# Designing a minibinder against Immunity protein 50

The target, Immunity protein 50 from Micromonosporaceae (possibly one domain of the full protein): MREAEDEDALDVRELVPVEGGTWGGLLFDNPRVGLAPHLTWSFRFPFEEVIRDYGSSQIFLDIEWLPLPGASWGNMTGQAIRGVGEPAESSVCFFQHHQYDLIDLEIVEQRDLWIHARATLTGDLDGLGMDPVTADAWLRFTGIRVYLSDITSAESALARLQEFTAPEGLSYTPTPNSPSFRFEPADS

The starting design, a 68-residue minibinder: MRRRLQLLLAIVANVLEALGLDLDDFSMTFRDDDPHRLVIELTSEDGTTFTFTADDDREVYVTVREAR

In silico complex, binder last:
């Protein structure tokens, strides 16, 4: 007997890649819990919208808070990690985020602002019904945000960012109502 | 998603400290019913509301609505 699969369940055949994937960085600290300044990376792999009777959902495979020792925004080629969990987080968004346990990520090649990235998520923690989930795409760099609790100016934020990555080619982009400082590629 | 909440909470604490406000004077409401946004609202006894929102790009926005 075919179990009545939840008709809302995501089918692997519905994971159809689309353009528009992105990657970027976040320099963050939280002195209140002893978390020192550290630079982490995020990656978003988009898929086609999926439609159900009650609405539609954009689908993303997201990797967030990923530390990549030795990586810099202009020098990502060859970065690879396997079986990585905390502090990194990963999910597939299908109406809501469905968490995964472990991340494999490989950056095959970087061409200017674009990286060719391959990801595999394993350990379906929230019961999406797919394990593993994979993505392979060219992702466009969107910049680095700086949120450090002791920084109140873009100039100071840039000075701190230089301790973690080469800032050449990045310029400050004002973001109203945001306490972070965003740095994007020039002419982006 | 846990770390996005940690980002929001760090910002809440820093904003309140900068304004000389005490978190104990607010009721806190957490909302995650929109998969593209994580929201913390702080409401004081006089009805003043701070809204902190983290979007899918991990950008955090802060708005204030005074009681009326």
């Amino acid at each position: 007997m075919r179990e009545a699969e939840d008709e809302d369940a995501l089918d692997v055949r519905e994971l159809v890649p689309v353009e528009g994937g992105t990657w970027g960085g976040l320099l963050f600290d939280n002195p209140r819990v002893g978390l020192a300044p550290h630079l982490t990376w995020s990656f978003r792999f988009p898929f086609e919208e999926v439609i159900r009777d009650y609405g539609s959902s954009q689908i993303f495979l997201d990797i967030e808070w990923l530390p990549l020792p030795g990586a810099s925004w202009g020098n990502m080629t060859g970065q690879a990690i396997r079986g990585v969990g905390e502090p990194a987080e990963s999910s597939v968004c299908f109406f809501q985020h469905h968490q995964y346990d472990l991340i494999d990520l490989e950056i095959v090649e970087q061409r200017d602002l674009w990286i060719h990235a391959r990801a595999t998520l394993t350990g379906d923690l929230d019961g999406l019904g797919m394990d593993p989930v994979t993505a392979d795409a060219w992702l466009r760099f969107t910049g680095i945000r700086v949120y450090l609790s002791d920084i109140t100016s873009a100039e100071s934020a840039l000075a701190r960012l230089q301790e973690f990555t080469a800032p050449e080619g990045l310029s400050y982009t004002p973001t109203p109502n945001s306490p972070s400082f965003r740095f994007e590629p020039a002419d982006s | 998603m846990r770390r996005r909440l940690q980002l929001l909470l760090a910002i809440v604490a820093n904003v309140l400290e900068a304004l000389g406000l005490d978190l104990d004077d607010f009721s806190m409401t957490f909302r995650d019913d929109d998969p593209h946004r994580l929201v913390i609202e702080l409401t004081s006894e006089d009805g003043t509301t701070f809204t902190f929102t983290a979007d899918d790009d991990r950008e955090v926005y802060v708005t204030v609505r005074e009681a009326r």

All structures and binding outcomes here come from computer prediction, and none has been measured experimentally.

The site spans several strands of the target and their neighbouring loops. It offers an aromatic patch (F28, W65, Y147), acidic residues (E64, E89) and arginines (R32, R44, R145, R182). The binder lays its first helix over the aromatic patch, while its fourth strand runs beside the target loop containing N177 and S178.

Each mutant is compared with the parent, meaning the best design up to that point. Swaps are always in the binder.

## E17W

With E17W, predicted affinity falls sharply. In the parent, E17 sits on the first helix and forms a salt bridge with target R32. Tryptophan removes the negative charge and adds a bulky ring, and the mutant has no reliable modelled pose. The lost charge pair is a likely cause, although poor fit of the ring could contribute. The starting design remains the parent.

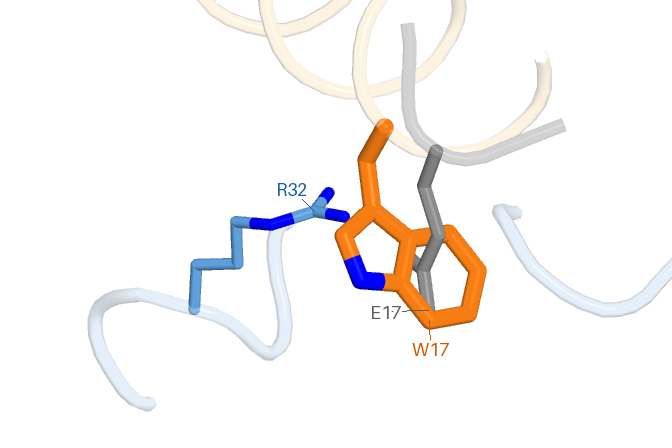
The E17W swap beside target R32, with the old side chain in gray, the new one in orange and target residues in blue. Dashes in these pictures mark polar contacts in a single prediction; a bond that most other predictions lack is treated as absent in the text.

## E59R

The E59R mutant is predicted to bind far more weakly. Binder E59, on the fourth strand, forms salt bridges with target R145 and R182 and a hydrogen bond with S178. The mutant cannot be placed on the target with confidence, so its contacts are unknown. Repulsion is the natural inference, since the swap puts a positive charge where the target already has arginines. E59 stays.

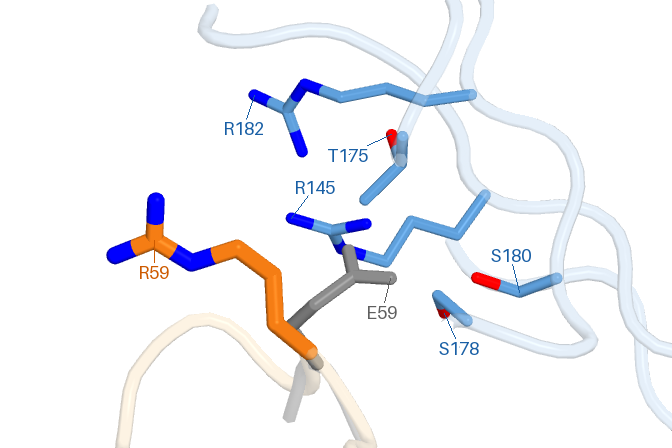
Binder swap E59R with target R145, T175, S178, S180 and R182.

## R4M

R4M is predicted to strengthen binding. Binder R4, near the start of the first helix, forms a salt bridge with target E64, whereas methionine only grazes W65. Elsewhere, binder R58 gains packing against target L26 and W65 and loses it against E64, and binder P35 loses contact with Q96.

A salt bridge is therefore not always worth keeping. A neutral side chain may suit the edge of the aromatic patch, or may let R58 settle differently, but the contacts do not decide the matter. This mutant becomes the parent.

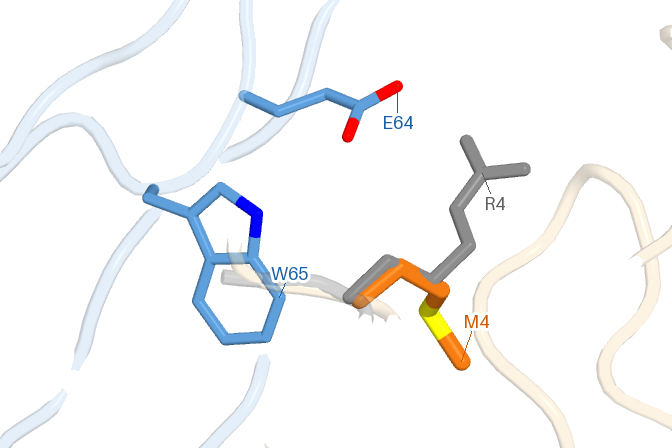
Binder swap R4M with target E64 and W65.

## I11F + E59P

Together, I11F + E59P are expected to reduce affinity greatly. In the parent, helix residue I11 rests against target Y147 and P179. Binder E59 pairs with R145, lies against T175 and hydrogen-bonds to S178 and S180.

No trustworthy pose emerges for the mutant. Phenylalanine may crowd the space that isoleucine fills, while proline removes the charge and fits poorly in most strands. Either swap could be responsible, and neither is kept.

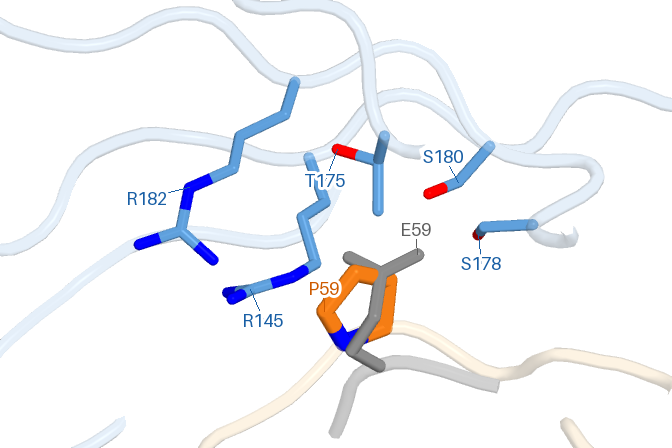
The E59P swap, with the mutant laid onto the parent's pose, near target R145, T175, S178, S180 and R182.

## M1R

Predicted affinity rises with M1R. The binder's N-terminal methionine makes only glancing contact with target Q99. Arginine lies against H97 and forms a backbone hydrogen bond with E89, and the backbone of binder R2 now bonds to E89 too. Binder E59 loses some packing on R145.

The terminus appears better anchored, perhaps because a long, positive side chain suits a region bordered by glutamates. R1 joins M4 in the parent.

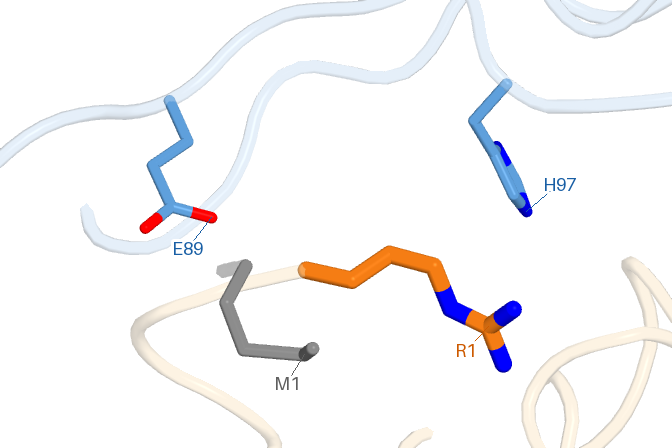
The M1R swap near target E89 and H97, with the old binder laid onto the new pose.

## R58K

The conservative swap R58K is predicted to tighten binding. In the current parent, R58 on the fourth strand lies against target E64 and forms a salt bridge with it. Lysine preserves this arrangement, adds packing on W65 and a hydrogen bond to S42, and makes a backbone hydrogen bond with Y147. The backbone bond between binder R2 and target E89 is lost.

Lysine's smaller charged tip probably fits this spot more easily than arginine's broad guanidinium group. K58 is carried forward.

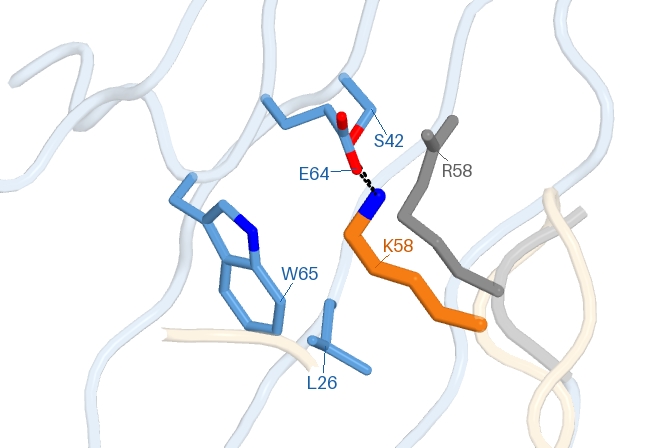
Binder swap R58K among target L26, S42, E64 and W65.

## D56G

D56G is predicted to weaken binding. Binder D56, in the loop before the fourth strand, leans on target R44 and forms a salt bridge with it. Glycine hardly reaches R44, and binder E59 also loses packing on S178. Removing the side chain probably costs useful contact, and glycine may loosen the loop as well. The parent keeps D56.

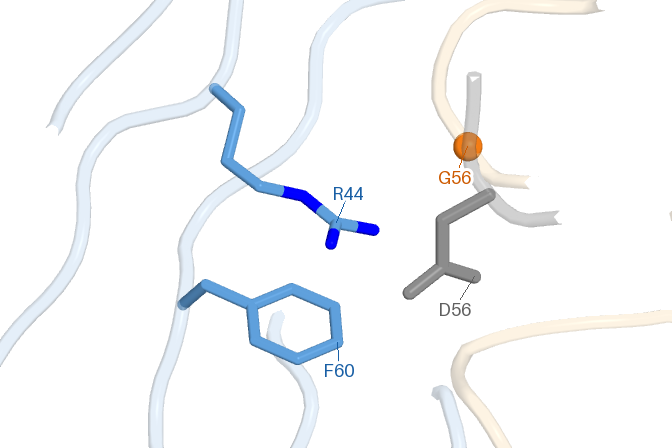
Binder swap D56G with target R44 and F60.

## K58D

K58D brings a large drop in predicted affinity. The lysine's salt bridge with target E64 disappears, along with its contacts to S42, W65 and Y147. Aspartate instead places a negative charge close to E64, and a new backbone hydrogen bond to R145 does not make up the difference.

Across lysine, arginine and aspartate, the results suggest that position 58 needs a positive charge on a side chain long enough to reach into the site. K58 is retained.

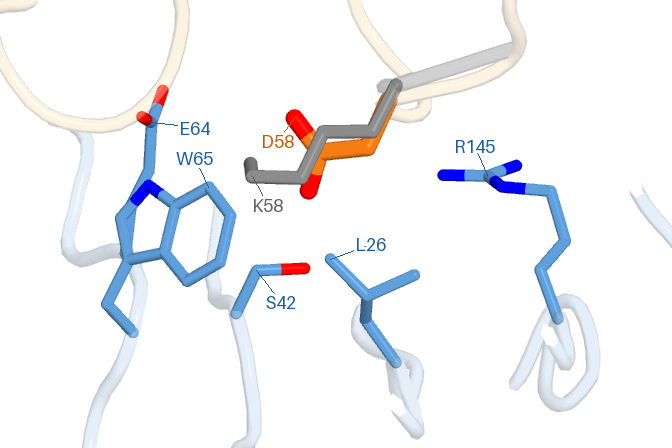
Binder swap K58D among target L26, S42, E64, W65 and R145.

## L7I

The L7I mutant is predicted to bind more weakly. From the first helix, L7 reaches target F28, W65 and Y147. Isoleucine still meets F28 and W65 but misses Y147. Other contacts shift too: binder A10 leaves N30, K58 loses its hydrogen bond to S42, and V60 gains packing on P179.

The two side chains are equal in size, so shape is the likely issue. Isoleucine branches closer to the backbone and seems to cover the aromatic patch less fully. The swap is dropped.

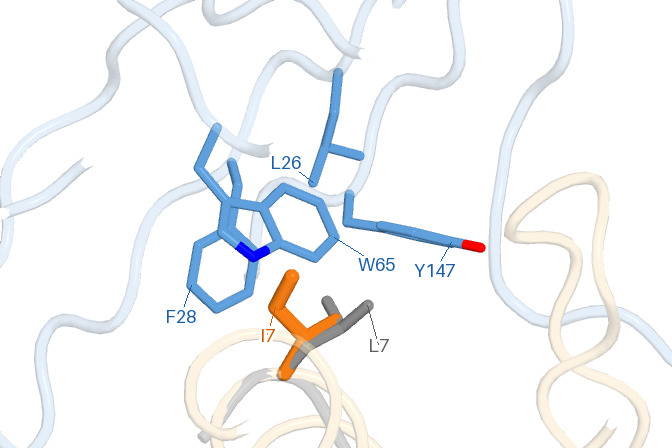
Binder swap L7I against target L26, F28, W65 and Y147.

## D56W

Predicted affinity is essentially unchanged by D56W. The salt bridge with target R44 goes, but tryptophan spreads across S42, F43, R44, D62 and E64 and hydrogen-bonds to D62.

This broad contact may roughly repay the lost charge pair. Read alongside D56G, it suggests that position 56 needs a side chain that engages the surface around R44, though not necessarily an acidic one. With no clear gain, D56 stays.

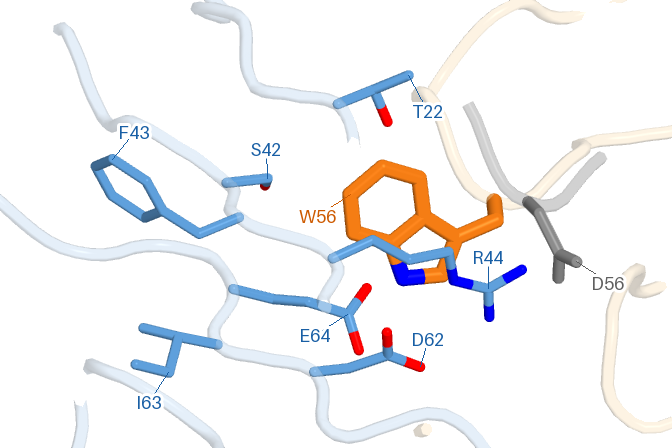
Binder swap D56W with target T22, S42, F43, R44, D62, I63 and E64.

## R2Q

R2Q is expected to reduce affinity. At the start of the first helix, both arginine and glutamine merely brush target E89, and binder K58 even gains packing on L26. The contacts do not explain the loss, and the parent is unchanged.

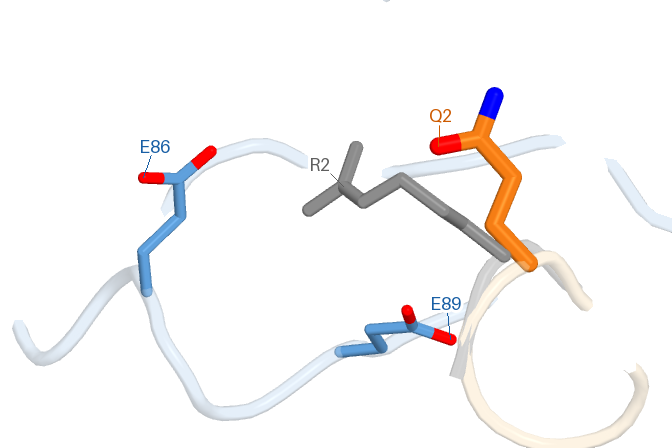
Binder swap R2Q near target E86 and E89.

## R2P + L7F

The pair R2P + L7F is expected to enhance affinity. Proline rests against target E89, which arginine scarcely reached. Phenylalanine keeps leucine's contacts with F28, W65 and Y147 and extends to L26. Binder R3 gains a hydrogen bond to the backbone of target P87 and loses one to H38.

Both swaps have a plausible rationale: proline is often comfortable at the start of a helix, and a larger ring can cover more of the aromatic patch. Neither is tested alone, so the credit belongs to the pair. Both enter the parent.

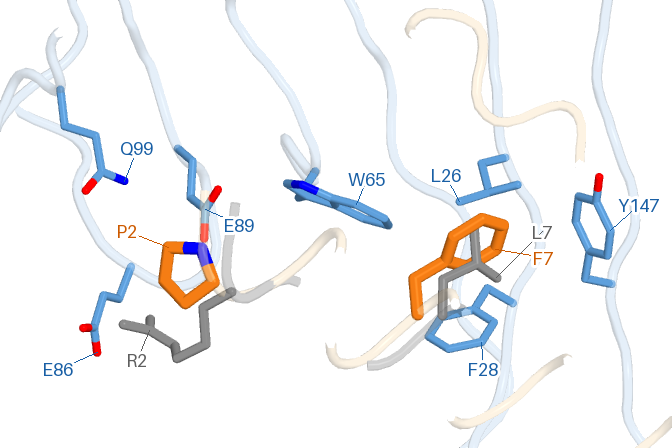
Binder swaps R2P + L7F with target L26, F28, W65, E86, E89, Q99 and Y147.

## L23P + D57E

L23P + D57E leaves predicted binding about where it was. Position 23 lies in a binder loop and makes no lasting target contact as leucine or proline. Binder D57 forms a backbone hydrogen bond with target R145, and the longer glutamate keeps it while adding a salt bridge to the same residue.

The new charge pair may be worth little, or the proline may offset it. Neither swap is adopted.

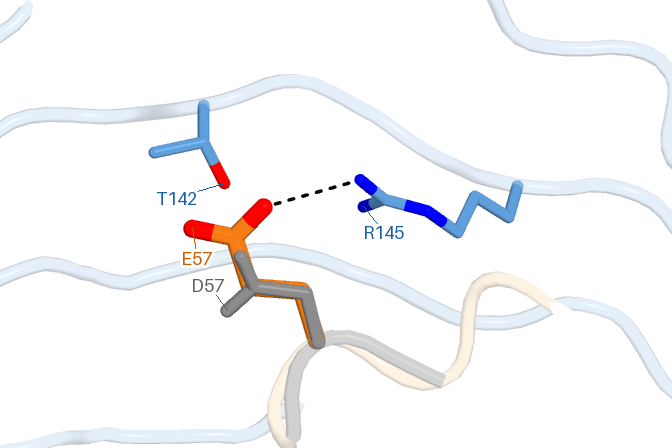
Binder swap D57E with target T142 and R145.

## S27E

S27E makes no appreciable difference to predicted affinity. Position 27 is on the binder's first strand, and neither serine nor glutamate keeps contact with the target. The added charge presumably has no partner to attract or repel. The parent keeps serine.

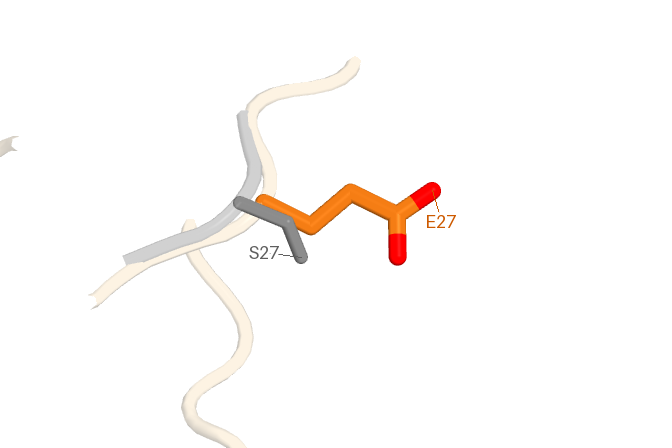
Binder swap S27E, with no target residue close enough to draw.

## F50W

The F50W mutant is predicted to bind about as tightly as the parent. This position, on the binder's third strand, has no stable target contact with either ring, which probably explains the neutral result. F50 stays.

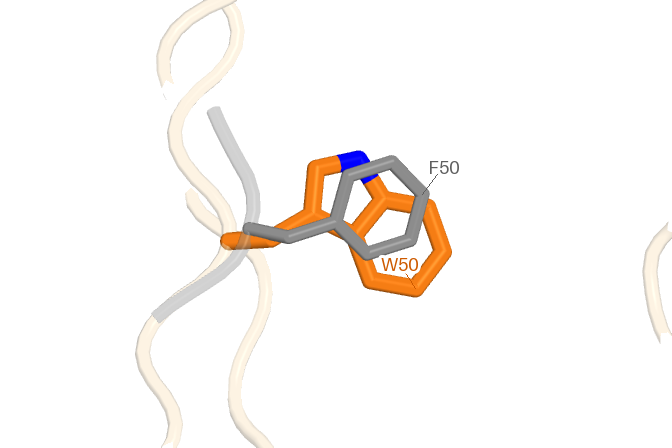
Binder swap F50W, with no target residue near enough to show.

## The resulting design

The best design overall carries M1R + R2P + R4M + L7F + R58K: RPRMLQFLLAIVANVLEALGLDLDDFSMTFRDDDPHRLVIELTSEDGTTFTFTADDDKEVYVTVREAR

It is predicted to bind far more tightly than the starting design, and its interface is modelled with confidence.

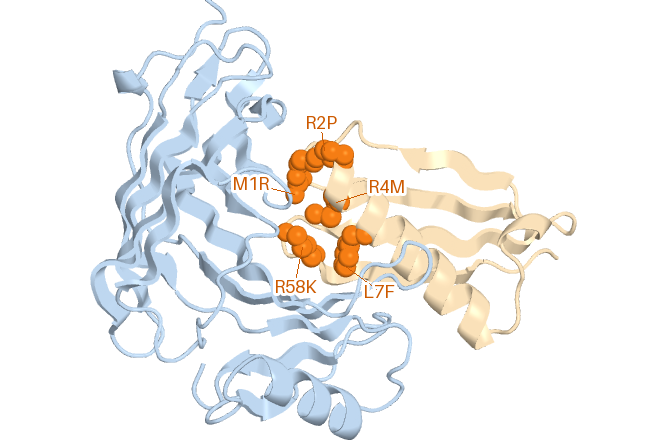
The whole final complex, with the target in pale blue, the binder in pale orange and side chains that differ from the start as orange spheres.

## What this target wants from a binder

The predictions favor a first helix that covers target L26, F28, W65 and Y147. Phenylalanine at binder position 7, introduced together with P2, does this well, while isoleucine fares worse than leucine. At the N-terminus they favor methionine over arginine at position 4, and arginine at position 1, which in the final model contacts target H97 and pairs with E64.

They also favor matched charges: binder E17 against target R32, K58 against E64, and E59 against R145 and R182. Position 56 needs a side chain that meets R44, and either aspartate or tryptophan serves. Backbone hydrogen bonds from binder V60 and V62 to target Y147, S178 and N177 hold the fourth strand in the model, although no swap tests those binder positions.

The predictions argue against charge reversal at 58 or 59, tryptophan at 17, glycine at 56, glutamine at 2 and the combination I11F + E59P. The swaps tried away from the interface, at 23, 27 and 50, offer no predicted gain.